# Side-chain replacements in a nanobody against an archaeal Gins51 domain protein

The surface that this nanobody covered was mostly helical, with nonpolar side chains lying among charged ones. It belonged to a Gins51 C-terminal domain-containing protein from Archaea. All structures and effects on binding described here came from computation, and none was tested experimentally.

Target sequence: MINDKVTEILKELTRTLLREYEEKKLIQLDRYFYQRLMKCISKLRSSPTDEIKLREHLIDFLTKRFRELITVRMCKAMYSYALDGSIERNFLLPEEKQILDIILGKIEKLVQGQRIEIHGLKREYRIVRFLKPYPRFVASDSLSYGPFAAEDIAFIPSSDAKDLKEREIVEII

Starting nanobody: QVQLQESGGGLVQAGGSLRLSCAASGSISPLAVMGWYRQAPGKQREFVAISVDDLRLSAGSVKGRFTISRDNAKNTVYLQMNSLEPEDTAVYYCNVLNARGDYWGQGTQVTVSA

In silico complex, binder last:
């Protein structure tokens, strides 16, 4: 189960995180680093093992450090923005740019006096009937649904139901 | 800069045990990776075990026989080697990875006689 590739990416992630804590500026990362890390975690989740507790502990460790790295880097970007209105986007990965653009967009709406819809934990759900087969998808509640066959019945968030209805994939019951 | 000092190597008969120690100079973050590697004659250096935070990993070839442990207060990592086999004969190296670099000890010889 534990091999050189897993050990190498664990060491790379750990050193990267430690450097990110020590350096004031964003550290330049390999463009594909997050993809390699996500692939490693995915392979660990899907691989059979007789050391289930060790696998779970390793996945939790990698996931925690991955979350910490993204968080620290986003904090640095936002702090730089707060100080002088600028962000060194060259040092951000594509995934990070997408996250940052969402955050900055919402901040700008608030500053311009535009209403920002604040979503609570409570969600409305609708019952739908699938008119045609549809592959697995992640809904607005961050949960996975499907795959579905024609005539399948599902209970999904209202916003996803409306989107699928507009695309003529489902009928709302 | 980290200085590493290994100890505990030596000659032992097959089936025996040894405990390696590696003391690191200076303060080492609990998040630093500390570990053991080995190099047998004519072979490339290979992973034996690593410790980071509460995670402990070991190579399949030593699973169940070798146990890594770490004392963060003493900046020391240990390798308990049980049920030693002649194939475990190698120079064992201590390794520390932190933000500033990848540091290696001078190595300690472990020889397992039949």
């Amino acid at each position: 189960m534990i091999n050189d590739k897993v050990t190498e990416i664990l060491k790379e992630l750990t050193r990267t995180l430690l450097r990110e804590y020590e350096e004031k500026k964003l550290i330049q990362l390999d463009r594909y680093f997050y993809q390699r890390l996500m692939k490693c975690i995915s392979k660990l989740r899907s691989s059979p093992t007789d050391e289930i507790k060790l696998r779970e502990h390793l996945i939790d460790f990698l996931t925690k450090r991955f979350r910490e790295l993204i968080t620290v880097r986003m904090c640095k970007a936002m702090y730089s923005y707060a100080l002088d209105g600028s962000i060194e986007r060259n040092f951000l990965l594509p995934e990070e740019k997408q996250i940052l653009d969402i955050i900055l967009g919402k901040i700008e709406k608030l500053v311009q006096g535009q209403r920002i819809e604040i979503h609570g934990l409570k969600r409305e759900y609708r019952i739908v009937r699938f008119l045609k087969p549809y592959p697995r998808f992640v809904a607005s509640d961050s949960l996975s649904y499907g795959p579905f066959a024609a005539e399948d019945i599902a209970f999904i968030p209202s916003s996803d139901a409306k989107d699928l209805k507009e695309r003529e994939i489902v009928e709302i019951i | 800069q980290v200085q590493l000092q290994e100890s505990g190597g030596g000659l032992v008969q097959a089936g025996g045990s040894l405990r390696l120690s590696c003391a690191a100079s200076g303060s080492i973050s609990p998040l630093a990776v500390m570990g053991w590697y080995r190099q047998a004659p004519g072979k490339q250096r290979e992973f034996v075990a690593i410790s980071v935070d509460d995670l402990r990993l070991s190579a399949g070839s030593v699973k169940g026989r070798f146990t890594i442990s770490r004392d963060n207060a003493k900046n020391t990592v240990y390798l308990q080697m049980n049920s030693l086999e002649p194939e475990d004969t190698a120079v064992y190296y201590c390794n520390v990875l932190n933000a500033r670099g990848d540091y290696w000890g001078q190595g300690t010889q472990v020889t397992v006689s039949a």

Numbering is sequential along each chain and follows no antibody scheme. One helical stretch of the target presented T7, L10, K11, T14, R15, L18, R19 and E22. Another presented L54, H57, L58, F61 and R65, while I2, D50 and E51 lay in loops. The nanobody met the first stretch largely through CDR1 and CDR3 and the second through CDR2, with additional contacts from the framework.

Each design was made from, and compared with, the best one so far, called the working design. Replacements always refer to the binder.

## L55I/R100F

According to the structural model, L55I/R100F greatly decreased binding. Binder L55, in CDR2, had rested against target H57, L58 and F61, whereas R100, in CDR3, had only grazed target R15 and E22. The new complex could not be modelled reliably, so its contacts were unknown. Isoleucine branches closer to the backbone than leucine and may have fitted less well, but exchanging a charge for an aromatic ring at position 100 could also have mattered. The starting nanobody remained the working design.

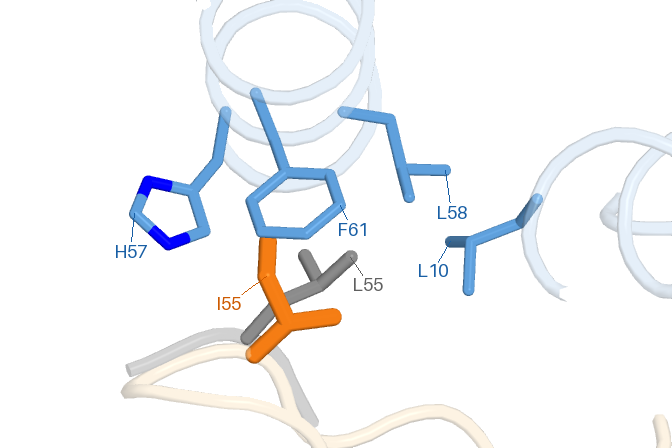
L55I is shown near target L10, H57, L58 and F61, with the old side chain gray, the new one orange and target residues blue. Throughout, dashed lines are the polar contacts of just the one model drawn; a bond that most other predictions lack is treated as absent in the text.

## L97R

The binder bearing L97R was predicted to stick to the target less well than the working design. In CDR3, L97 had lain against target K11 and R15, whose long hydrocarbon stems can accommodate a nonpolar neighbor. Arginine kept both contacts but brought its positive charge close to theirs. Repulsion was the likely cost, and a new contact between binder L31 and target R65 did not make up for it. Leucine was retained.

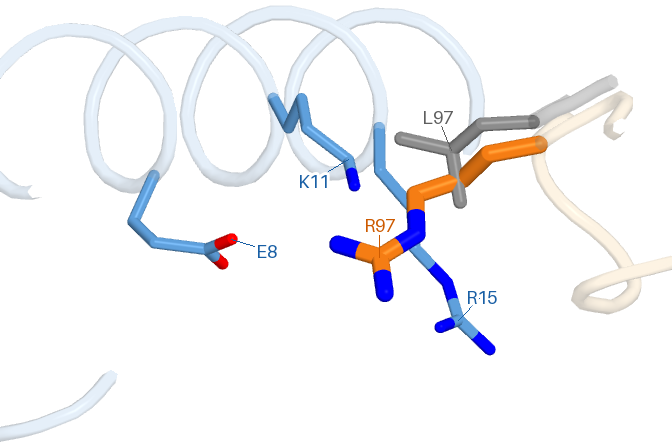
L97R is shown with target E8, K11 and R15.

## G101L

In the G101L mutant, computed target binding was diminished. Binder G101, in CDR3, had made only glancing contact with target R15, and the larger leucine did no more. Elsewhere, binder R100 and D102 gained salt bridges to target E23 and R15, respectively, while binder L57 lost its contact with target L54. These mixed changes did not clearly explain the result, although the loop may have benefited from the flexibility of glycine, which was kept.

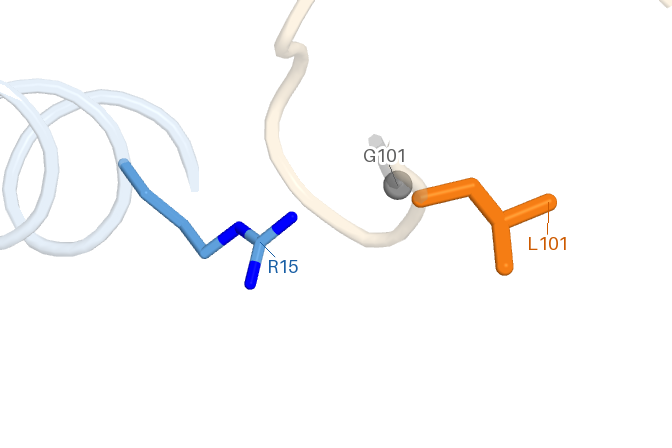
G101L is shown beside target R15.

## L31I/D54A

Once L31I/D54A was in the sequence, the expected affinity was lower. At position 31 in CDR1, isoleucine touched target L18 as leucine had. In CDR2, D54 had formed a hydrogen bond with target H57, but alanine cannot make such a bond through its side chain and merely brushed the histidine. The lost bond was a plausible cause, though the changed branching at position 31 could have contributed. Neither replacement was kept.

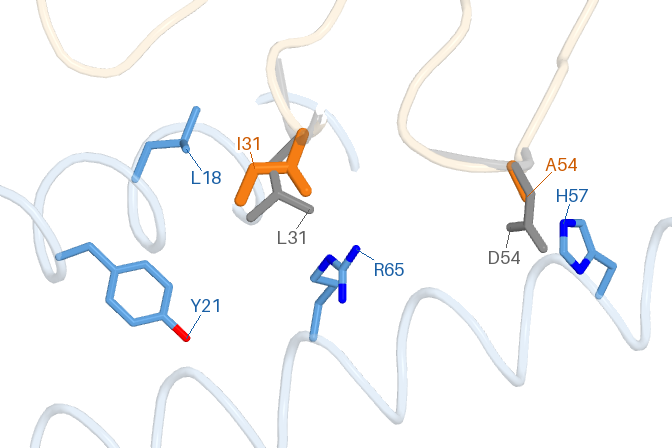
L31I and D54A are shown with target L18, Y21, H57 and R65.

## V52L/A99W

With V52L/A99W, the nanobody was likely a far poorer binder than the working design. V52 in CDR2 had touched target F61, and A99 in CDR3 had nestled against target L18, R19 and E22. Both replacements added bulk where a small side chain already reached the target. Crowding was therefore a reasonable guess, especially for tryptophan, but no trustworthy arrangement of the complex emerged to confirm it. The pair was dropped.

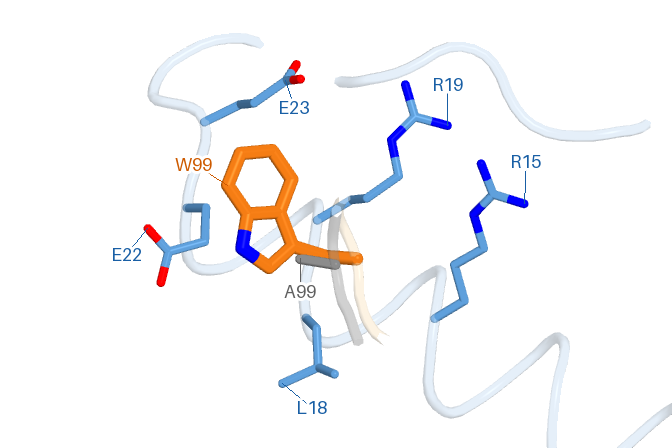
A99W is shown among target R15, L18, R19, E22 and E23.

## L31I/N98E

With L31I/N98E, the modelled complex seemed more loosely bound. Binder L31 had leaned on target L18, while N98 in CDR3 had lain at the fringe of target R15 and L18. A glutamate near an arginine might form a salt bridge, but it might also be stripped of water beside a leucine. The placement of the binder was too uncertain to show either, or to separate this effect from that of L31I. The working design stayed as it was.

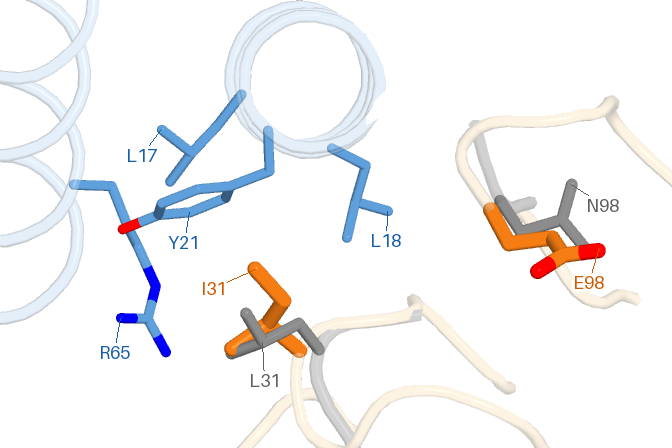
L31I and N98E are shown with target L17, L18, Y21 and R65.

## L31T/L55I

The model indicated that L31T/L55I sharply decreased binding. Two leucines changed together, one that had met target L18 and one that had met target H57, L58 and F61. Threonine offers less nonpolar surface than leucine, and both new residues branch next to the backbone. Packing may have suffered on both helical stretches, but without a dependable structure this remained an inference. Both leucines were retained.

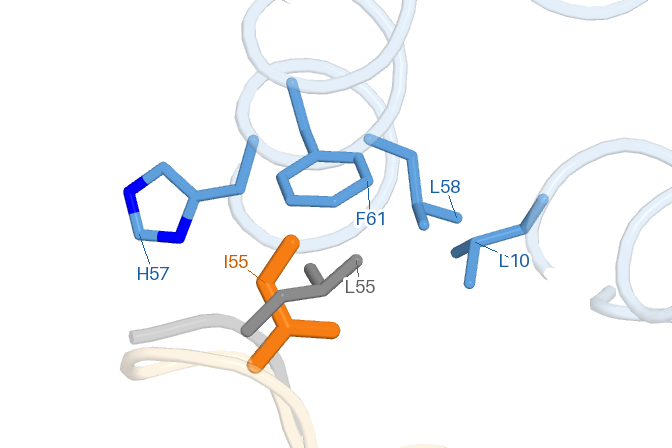
L55I is shown with target L10, H57, L58 and F61.

## L55I/R56Y

The binder bearing L55I/R56Y was expected to hold the target less well than the working design. In CDR2, I55 still reached target H57, L58 and F61, and Y56 only skimmed target L54, as R56 had. Binder L31, V52 and D53 gained contacts with target R65, L10 and F61, respectively, while framework K63 stopped packing against target E51.

These contacts offered no clear reason for the decline, and the pair was discarded. Every design containing L55I had fared worse, which suggested a preference for leucine, although the replacement was never tried alone.

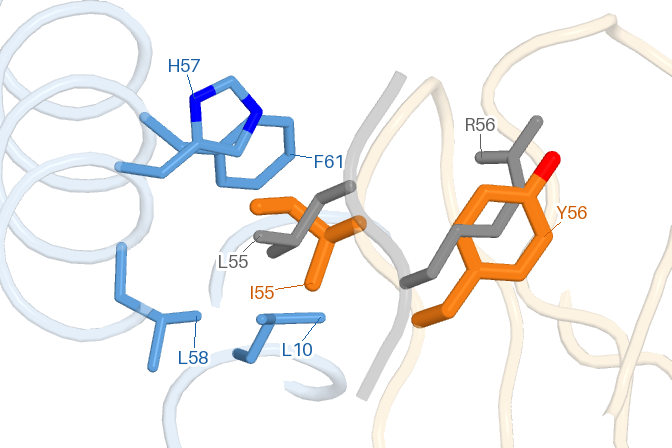
L55I and R56Y are shown with target L10, H57, L58 and F61.

## I50T/A99D

For the I50T/A99D mutant, predicted target binding was greatly diminished. I50 in CDR2 had made a nonpolar contact with target L10, and A99 had sat against target L18, R19 and E22. No reliable complex was obtained. Threonine may have weakened the first contact, while aspartate would have put a negative charge near target L18 and E22, despite the neighboring R19. Like tryptophan, it was also larger than alanine. Neither replacement could be singled out, and neither was kept.

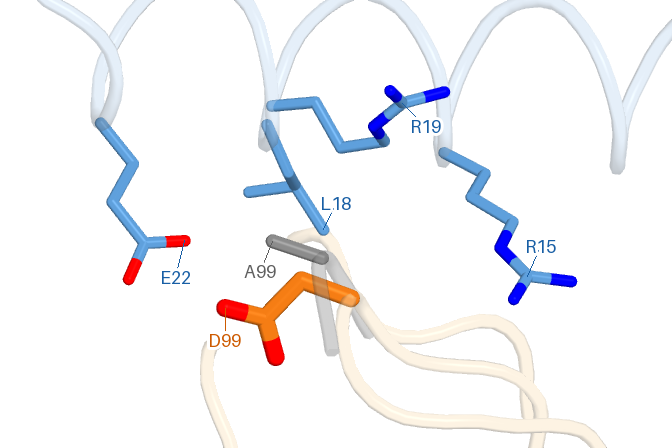
A99D is shown with target R15, L18, R19 and E22.

## L31W/L57P

Once L31W/L57P was introduced, the computed affinity was much lower. Binder L31 had touched target L18, and L57 in CDR2 had touched target I2 and L54. Tryptophan needs much more room than leucine, while proline has a shorter reach and constrains the backbone. Either could have disturbed the fit, but the model did not settle on a credible complex. The working design was unchanged.

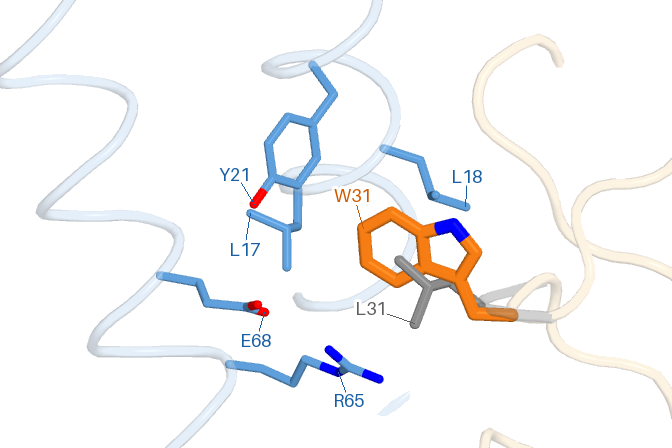
L31W is shown with target L17, L18, Y21, R65 and E68.

## S29H

S29H in CDR1 likely made a better binder than the working design. Serine had made no lasting contact with the target, whereas the histidine ring reached target L18. Nearby, binder L31 added contacts with target F61 and R65, and V33 shifted from target T14 to K11.

Because this replacement came alone, the predicted gain could be assigned to it. The ring probably helped by covering more of the nonpolar L18 side chain, perhaps also reseating CDR1 across both helical stretches. The S29H variant became the working design.

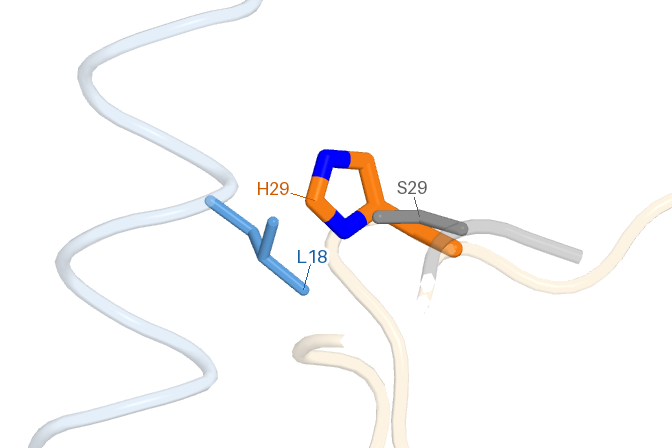
S29H is shown beside target L18.

## V33T/N98T

With V33T/N98T added, the modelled complex seemed more tightly bound. Threonine is close to valine in shape, and T33 in CDR1 preserved the contact with target K11 while bringing a hydroxyl group to a polar neighborhood. In the working design, N98 had formed a backbone hydrogen bond with target R15, and T98 kept it.

The new contacts appeared elsewhere: binder N95 formed a hydrogen bond with target K11, and D53 came against target F61. A small adjustment of the whole interface may have been responsible, but neither threonine could be credited individually. Both were carried forward with H29.

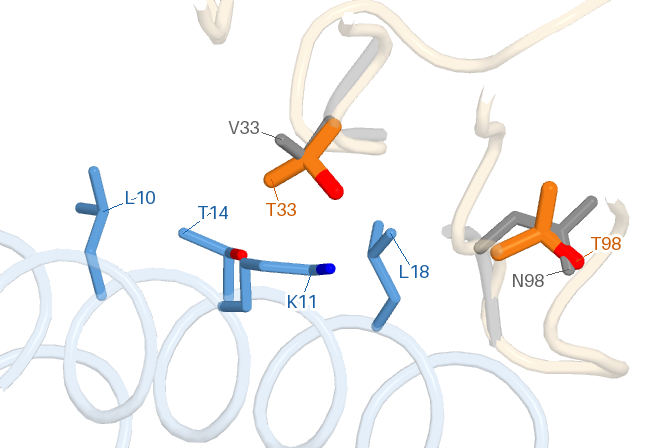
V33T and N98T are shown with target L10, K11, T14 and L18.

## L31K/D54H

The structural model suggested that L31K/D54H greatly decreased binding. Binder L31 had by now been in contact with target L18, F61 and R65. Lysine gave up that packing and, although it formed a salt bridge with target E68, placed a positive charge near R65. H54 touched target F61 instead of making the hydrogen bond to H57 that D54 had made.

Binder L55 and L57 also lost contact with target L58 and L54, respectively. The new salt bridge apparently could not offset repulsion and lost packing, though each replacement's share was unknown. Both were rejected.

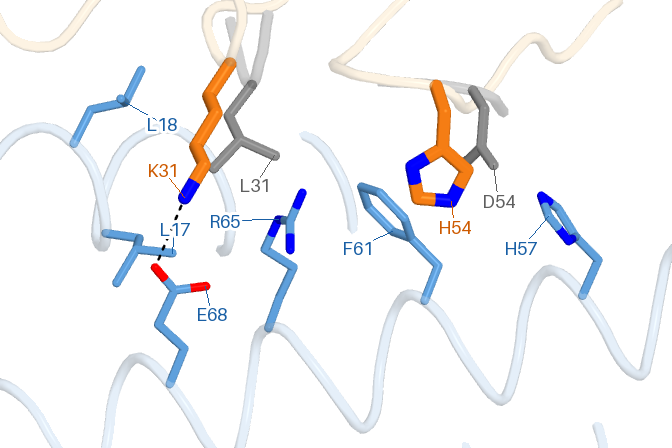
L31K and D54H are shown with target L17, L18, H57, F61, R65 and E68.

## A32P/S58Q

The binder bearing A32P/S58Q was predicted to stick far less well than the working design. A32 in CDR1 and S58 in CDR2 had only lightly touched target L18 and I2, respectively, so the old contacts explained little, and the new ones could not be established. Proline may have distorted the backbone between the interface residues L31 and T33, although an effect of the longer glutamine could not be excluded. Neither replacement was adopted.

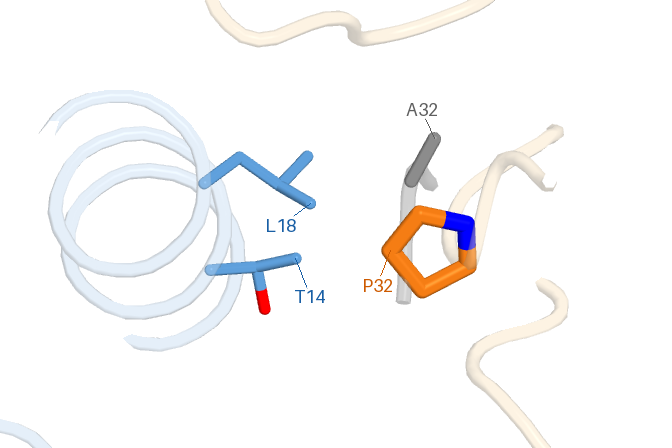
A32P is shown with target T14 and L18.

## T33D

In the T33D mutant, computed target binding fell steeply. Binder T33 had rested against target K11, so aspartate might have seemed a natural charge partner, yet no convincing complex was found. Valine and threonine had both been accommodated here, and both carry a branched side chain with a methyl group. The position probably needed that shape against the lysine's hydrocarbon stem, and may have been too enclosed for a charge. Threonine was retained.

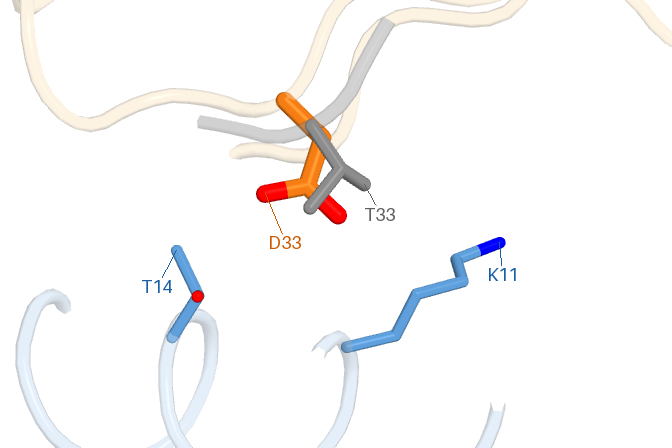
T33D is shown with target K11 and T14.

## What the predictions favor on this target

The best design overall carried S29H/V33T/N98T and was predicted to bind far better than the starting nanobody, with a confidently modelled interface.

Final nanobody: QVQLQESGGGLVQAGGSLRLSCAASGSIHPLATMGWYRQAPGKQREFVAISVDDLRLSAGSVKGRFTISRDNAKNTVYLQMNSLEPEDTAVYYCNVLTARGDYWGQGTQVTVSA

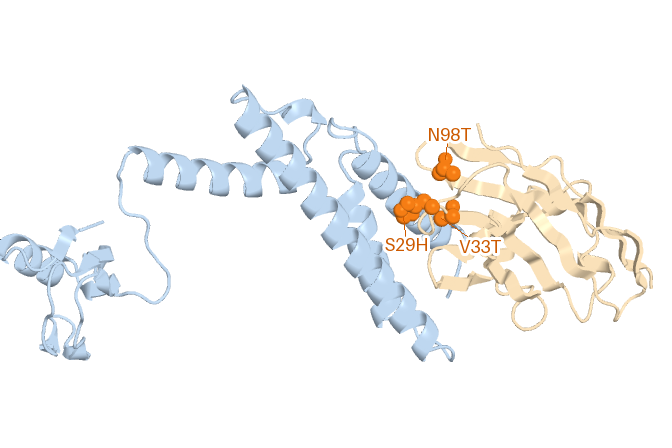
The final complex is shown with the target pale blue, the binder pale orange and the side chains that differ from the start as orange spheres.

The predictions favored nonpolar coverage of the target's exposed hydrophobic residues. Target L18 was covered by binder H29, L31 and the small A99, with histidine preferred to serine at position 29. Binder V52 and L55 met target L10 and F61, with L55 also reaching H57 and L58, while binder L57 met target I2 and L54. Every design that replaced L31, L55 or A99 fared worse, though always with a second replacement present.

Around target K11 and R15, the predictions favored uncharged side chains. Binder T33, I50 and L97 supplied packing, while Y37, N95 and the backbone of T98 supplied hydrogen bonds. Charged binder residues found their partners elsewhere: D53 with target R65, D54 with H57, K63 with D50 and E51, and R100 with E22.

The clearest things to avoid, each tested alone, were arginine at binder position 97, aspartate at 33 and leucine at 101. Paired replacements also argued, less directly, against bulk or charge at 31 and 99, proline at 32 or 57, and loss of the hydrogen bond from D54. Overall, the models favored keeping the existing nonpolar contacts and extending them from a position that had not yet reached the target.